# Minibinder variants against the MPN domain of Mhun_2739

A tyrosine on one of the target's strands lay where two binder helices met its surface, flanked by aliphatic side chains and polar loops. The target was the MPN domain of the UPF0758 protein Mhun_2739 from Methanospirillum hungatei JF-1.

Target sequence: RITEPDHILKISEVTDLSGKSQEHFLVTTLNGASEVICTRTITMGLLNHSLVHPREVFADAITDRAAAIICIHNHPSGNPEPSSEDITVTRQLSEAGKILGISLLDHLIYTKGKVTSLRSLGYL

Starting minibinder, 63 residues: SPLPEPGSPEEVLEFIEEVLSMLVRAMAEGGEEAVRREAEEFARQYPKYAPFIRALARIVIQQ

Folding the sequences together gives this model.
Amino acid sequence: RITEPDHILKISEVTDLSGKSQEHFLVTTLNGASEVICTRTITMGLLNHSLVHPREVFADAITDRAAAIICIHNHPSGNPEPSSEDITVTRQLSEAGKILGISLLDHLIYTKGKVTSLRSLGYL
Amino acid sequence: SPLPEPGSPEEVLEFIEEVLSMLVRAMAEGGEEAVRREAEEFARQYPKYAPFIRALARIVIQQ
């Protein structure tokens, strides 16, 4: 389903989403003039991180001919601290971005009332 | 006064962090209605970024 020109919804396939909050992972791509090209949302269940793997994220970024990306996601638990998985994926995306010339500018985590920057915490 | 329109990668990041921070604060203080109101106000101020601002609002509301 297409909702807006700059927004594409992706939904992860997970085994049990009944009655549970979902992680939403956003990837925003930017061109060389620092303009937003597209923002894509990936809805993740608690068990499926494969949709944020560098091969998936950068396939879209290469399609957009992006110069940079920004990643944003929530923690349904309300815990603003990055998990070990968050740190690992951030480092993988940063390393892949350096190779591809498509910089990961930051990875932001939002919870009710708070935004946490992994760059500010030193993970980029 | 509102944030200036960004012209560099660093300014885009700063803009996004500020908008997201304002929306998550609105959610904490006034719920979905406050988020929708703030997002539409930002969208009017920054028409070039309106679809992006609305996408952030939707995700904040779904939290």

All structures and outcomes were computed, and none was measured experimentally. Each design was made from, and compared with, the baseline, meaning the best design so far.

## The faces of helices 1 and 3

A55N, in binder helix 3, ranked worse than the start. Alanine had only grazed target H7. Asparagine hydrogen-bonded to the backbone of target T39, but binder F52 lost its packing against that threonine, a trade that apparently did not pay.

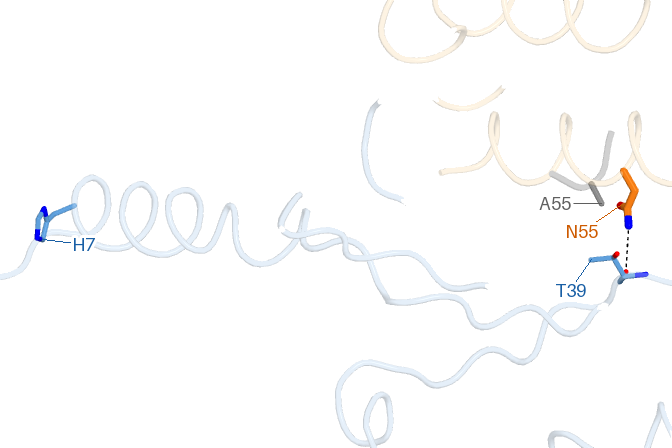
A55N near target H7 and T39, with the old side chain gray, the new one orange and target residues blue. Each close-up shows one of several predicted models, with close polar atoms joined by dashes; only those that persist from model to model count as bonds in the text.

S8H+I16F came out behind in the prediction. Loop position 8 brushed target S34 with either side chain. In helix 1, I16 had scarcely reached target I70, I72 and L108, whereas phenylalanine packed against target T28, V36 and I70. Binder F52 lost contact with T28, so the rings may have competed for space.

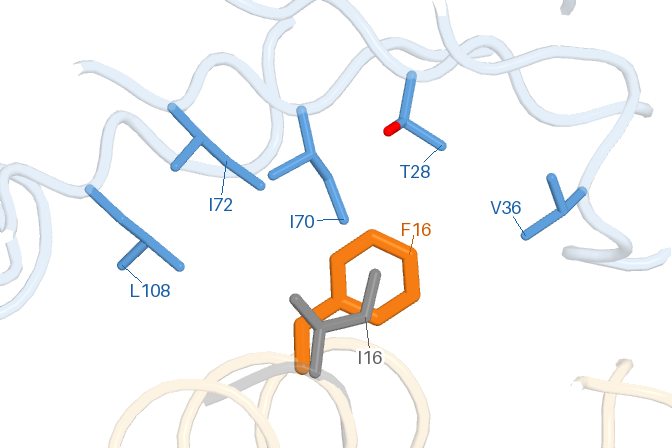
I16F among target T28, V36, I70, I72 and L108.

V12H, early in helix 1, was predicted to impair binding severely. Valine had rested on target L30 and S34, and the variant had no reliable placement. A larger, polar ring probably fitted poorly against the leucine.

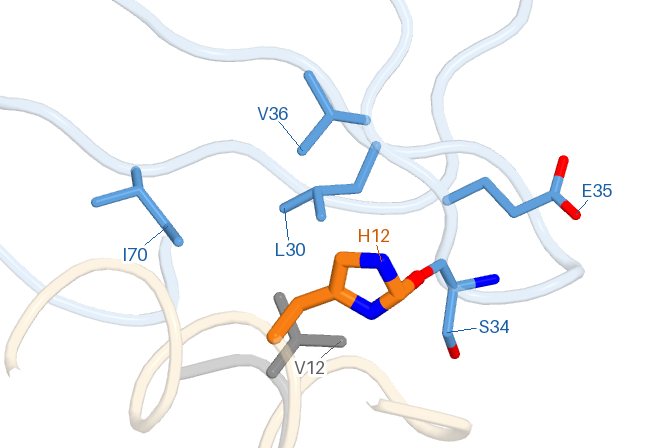
V12H with target L30, S34, V36 and I70.

With R58Y in helix 3, the design was expected to be a weaker binder. Arginine's hydrogen bond to target H7 gave way to tyrosine packing on target H24. Binder I16 gained contact with target I70, and binder Y49 bonded to the backbone of target S34. The lost bond or charge may have outweighed these gains.

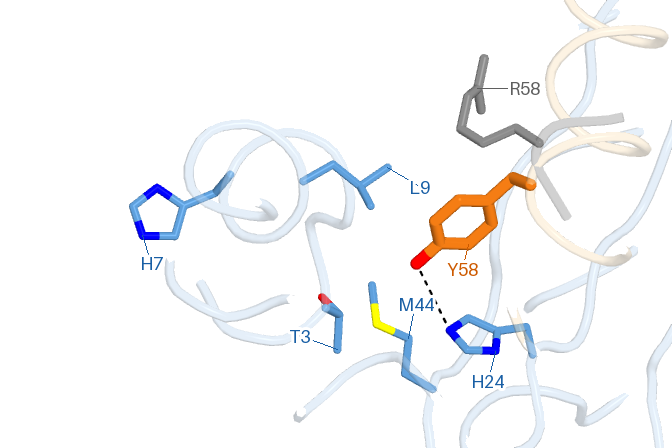
R58Y with target H7, H24 and M44.

S8H+P9L+V12I, around the beginning of helix 1, ranked far worse. Binder P9 had lain against target L105, and V12 against target L30 and S34; the variant could not be positioned with confidence. Added bulk or an altered helix start could explain this, but no substitution was isolated.

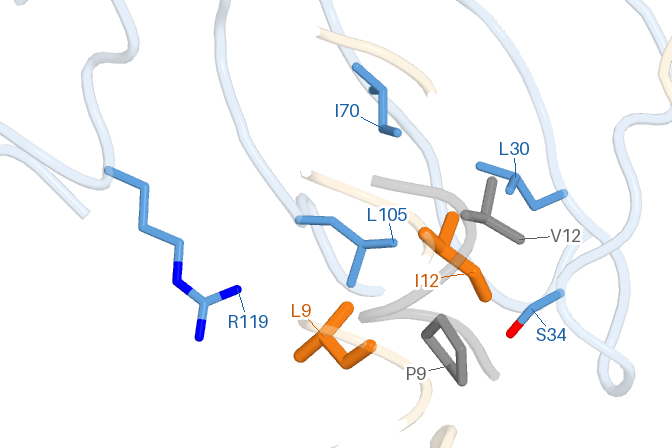
V12I and P9L near target L30, S34 and L105.

## Around target Y110

V24L+A55S left the ranking essentially unchanged. In helix 1, V24 had contacted target Y110, G113, K114 and V115, with a backbone-to-backbone hydrogen bond to G113. Leucine retained only Y110. Serine packed against and hydrogen-bonded to target H7, and binder Y49 bonded to the backbone of target S34. Gains and losses may have cancelled, and the start remained the baseline.

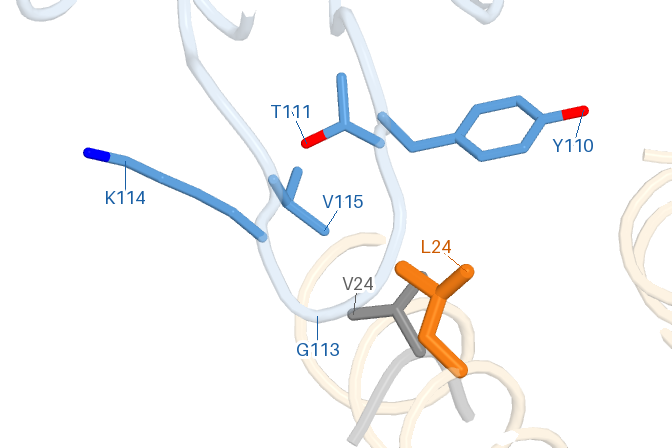
V24L beside target Y110, G113, K114 and V115.

L20I+V24E+V60W was predicted to bind far more weakly. The original residues, from helices 1 and 3, had all converged on target Y110. No dependable complex emerged, so crowding from tryptophan and burial of glutamate's charge remained only possible causes.

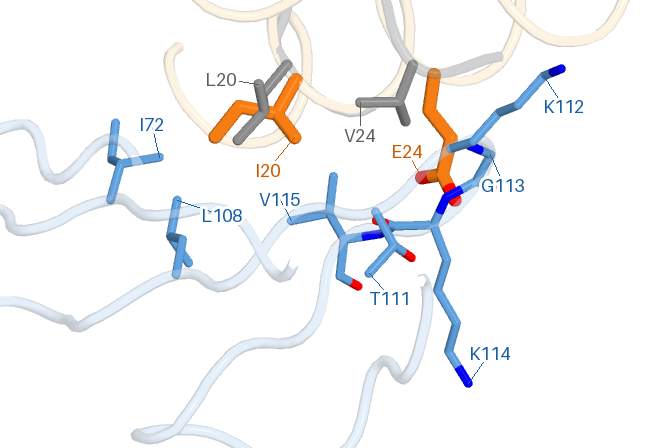
V24E and L20I laid onto the earlier design's pose, near target L108, G113 and V115.

L20R, in the middle of helix 1, came out far behind in the prediction. Leucine had covered target Y110 and V115, while the arginine variant's placement was uncertain. This hydrophobic patch probably could not repay the cost of stripping water from a charged group.

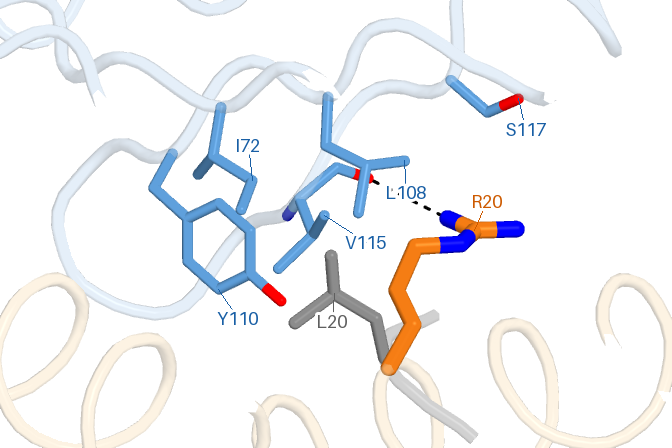
L20R with target L108, Y110 and V115.

F52N+Q63Y ranked worse. At the binder's C-terminus, tyrosine kept glutamine's contacts with target N74 and Y110, added P76, T111 and K112, and hydrogen-bonded to the H75 backbone. In helix 3, asparagine touched target V36 but gave up phenylalanine's packing on target T28 and T39. Losing that hydrophobic cover may have outweighed the terminal gains, although the effects were not separated.

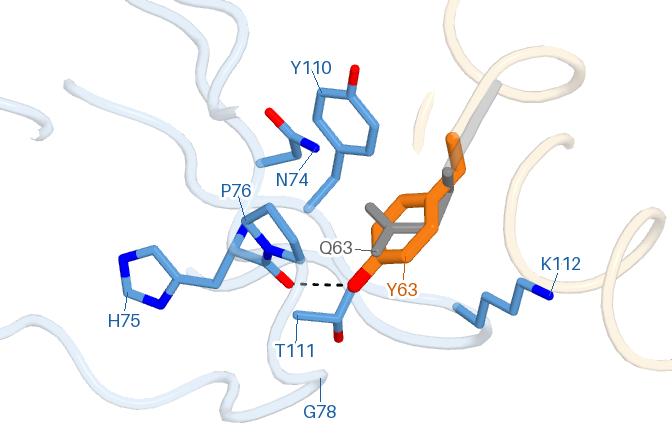
Q63Y among target N74, H75, P76, Y110, T111 and K112.

## Across the target's strands

E17I+F52L ranked far better and became the baseline. In helix 1, glutamate had packed on target L108 close to the like charge of target D106; isoleucine kept the packing without the charge. Leucine at 52 retained target T39 but not T28, and binder P9 gained target S34. Relief of repulsion was a plausible explanation, though neither substitution was tested alone.

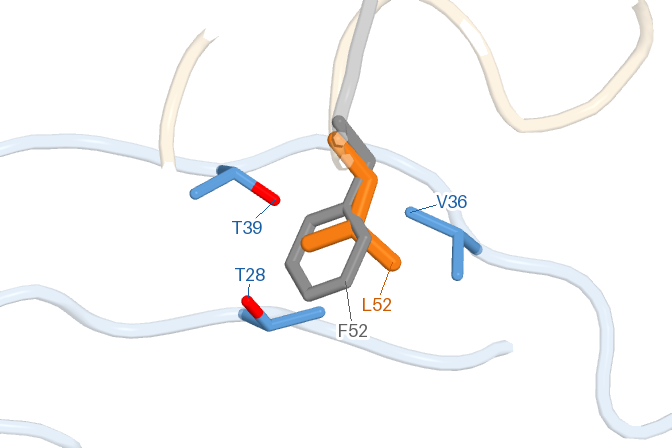
F52L with target T28, V36 and T39.

The L13R+A55M+I59W design was expected to be a much weaker binder. In helix 1, L13 had packed on target I70 and D106. In helix 3, A55 had met target T39, and I59 target H24, L26 and Y110. The variant yielded no trustworthy arrangement, perhaps because the larger side chains kept the helices from seating.

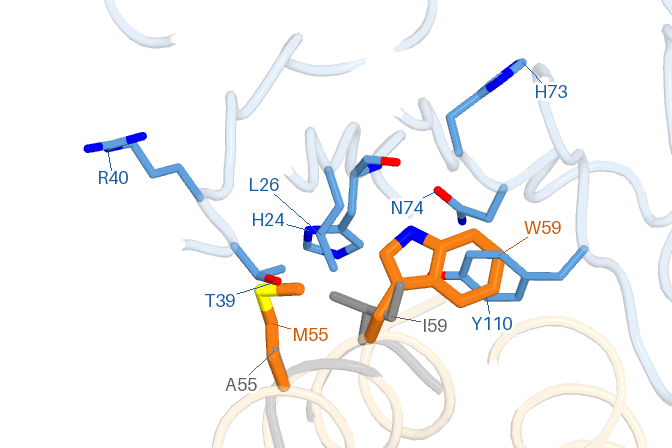
I59W and A55M laid onto the earlier design's pose, near target H24, L26, T39 and Y110.

V24N+K48R ranked about level with the baseline and was not kept. Asparagine replaced valine's packing on target Y110, G113 and K114 with a hydrogen bond to Y110. In a binder loop, arginine formed a salt bridge with target E35, which lysine had only skimmed in this baseline. The binder shifted: its V12 and I16 gained target I70, and I16 also I72. Meanwhile, binder I17 left target L108, A28 left target K112, and I59 lost its backbone bond to target Y110. These exchanges appeared to balance.

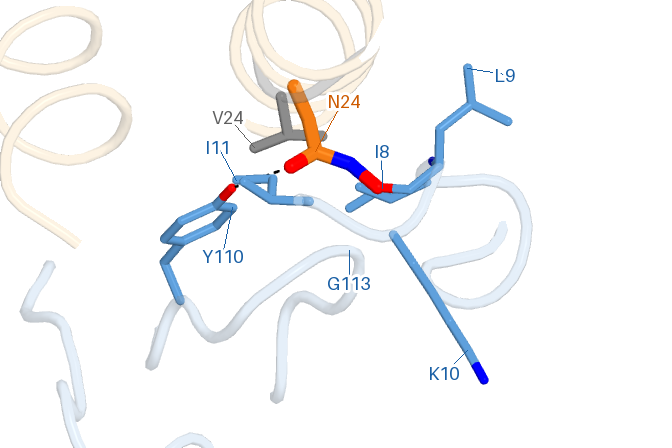
V24N near target Y110 and G113, with the old binder laid onto the new pose.

A55K+I59A, both in helix 3, was predicted to impair binding greatly. A long, charged residue replaced the alanine against target T39, while the side chain facing target H24, L26 and Y110 was shortened. Without a credible model of the complex, contacts could not show which mattered.

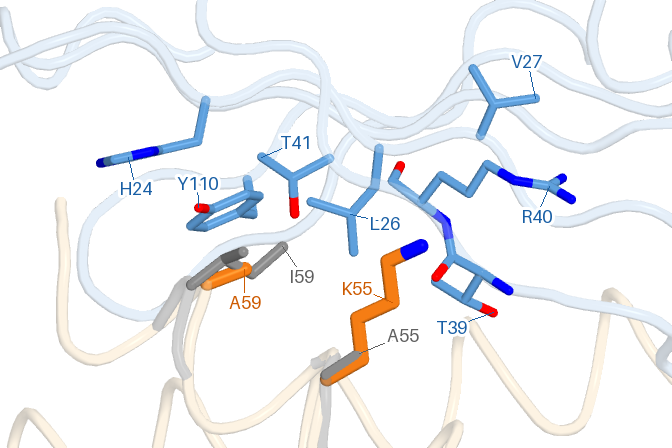
I59A and A55K laid onto the earlier design's pose, near target H24, L26, T39 and Y110.

I59A alone was predicted to bind more tightly and was carried forward. Alanine gave up packing on target H24 and Y110 but kept L26 and the backbone hydrogen bond to Y110, while binder Q63 gained target N74. The smaller residue may have let the helix end settle. The result also implicated A55K in the preceding design's decline.

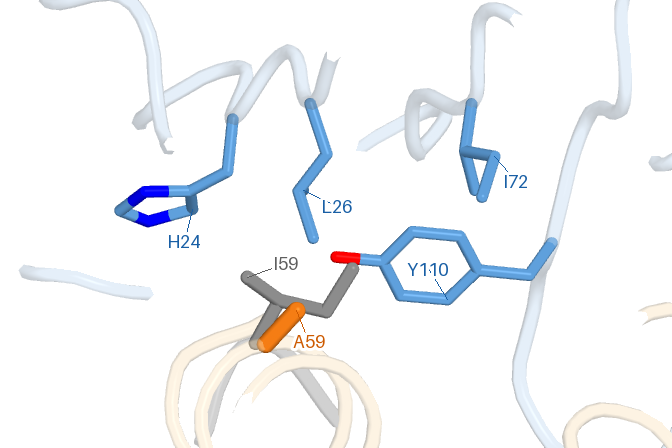
I59A with target H24, L26, I72 and Y110.

## The target's loops at the rim

E18R+A28E+Q63F came out ahead in the prediction and became the baseline. In helix 1, position 18 had no persistent target contact before or after, and position 28 moved from target K112 to G113. Phenylalanine kept glutamine's contacts with target N74 and Y110, extended over H75, P76, T111 and K112, and hydrogen-bonded through its backbone to target S21. This broader packing, resembling that of the earlier tyrosine, was a likely contributor but was not isolated.

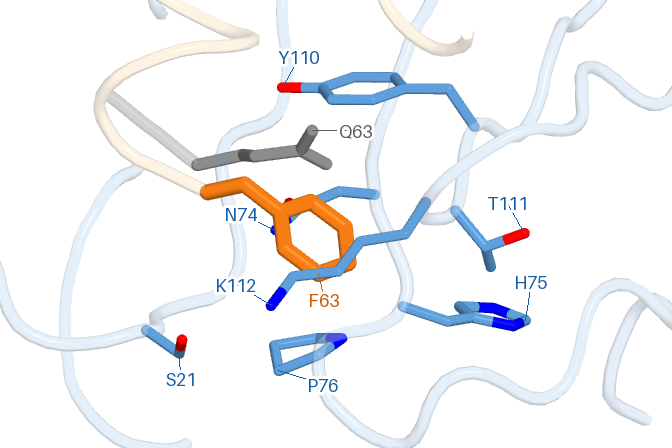
Q63F among target S21, N74, H75, P76, Y110, T111 and K112.

E28Y+V60N ranked far worse. Tyrosine packed on target K112 in place of G113, while asparagine in helix 3 hardly reached target Y110, where valine had rested. Binder F63 lost target H75, P76 and its bond to S21, although binder K48 gained a salt bridge with target E35. A polar residue at 60 may have loosened the C-terminus, but E28Y could also have contributed.

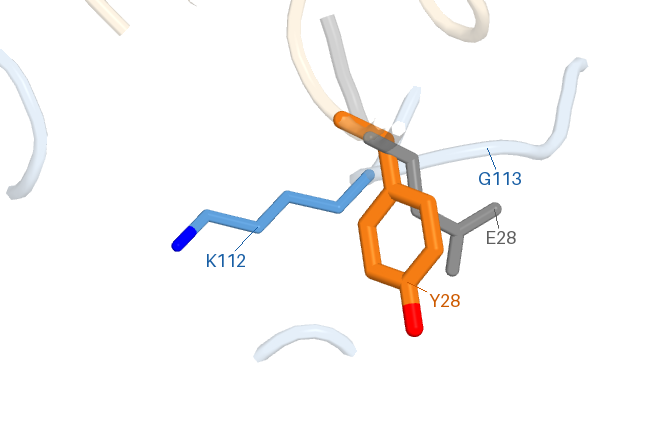
E28Y beside target K112 and G113.

## The whole interface

The best design carried E17I+E18R+A28E+F52L+I59A+Q63F. It ranked far better than the start, and its interface was predicted with confidence.

Final sequence: SPLPEPGSPEEVLEFIIRVLSMLVRAMEEGGEEAVRREAEEFARQYPKYAPLIRALARAVIQF

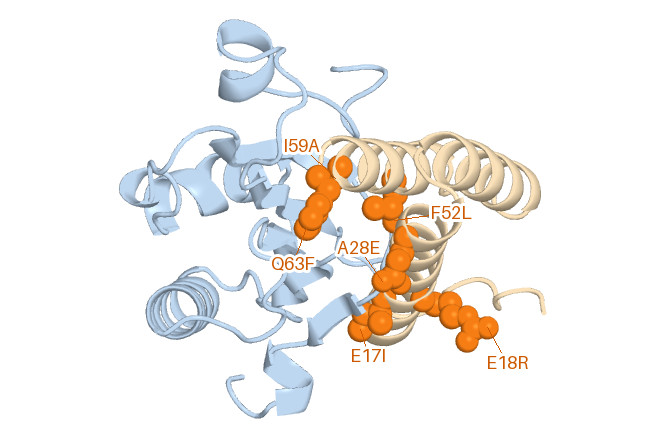
The final complex, with the target pale blue, the binder pale orange and side chains differing from the start as orange spheres.

The predictions favored an aliphatic face on binder helix 1: V12 against target L30, L13 against target I70 and L108, an uncharged I17 on target L108, and L20 against target Y110 and V115. Binder position 24 was more tolerant, taking leucine or asparagine in paired substitutions with little net change.

On helix 3, they favored leucine at 52 over target V36 and T39, small alanines at 55 and 59, and valine at 60 against target Y110. Just beyond, the best design placed an aromatic residue at 63 among target N74, P76 and Y110.

They disfavored histidine at binder position 12, arginine at 20, asparagine or lysine at 55, and tyrosine at 58. Evidence against glutamate at 17, phenylalanine at 16, and asparagine at 52 or 60 came only from combined substitutions. Overall, the predictions favored well-fitted nonpolar packing, and an added hydrogen bond or salt bridge did not ensure a better ranking.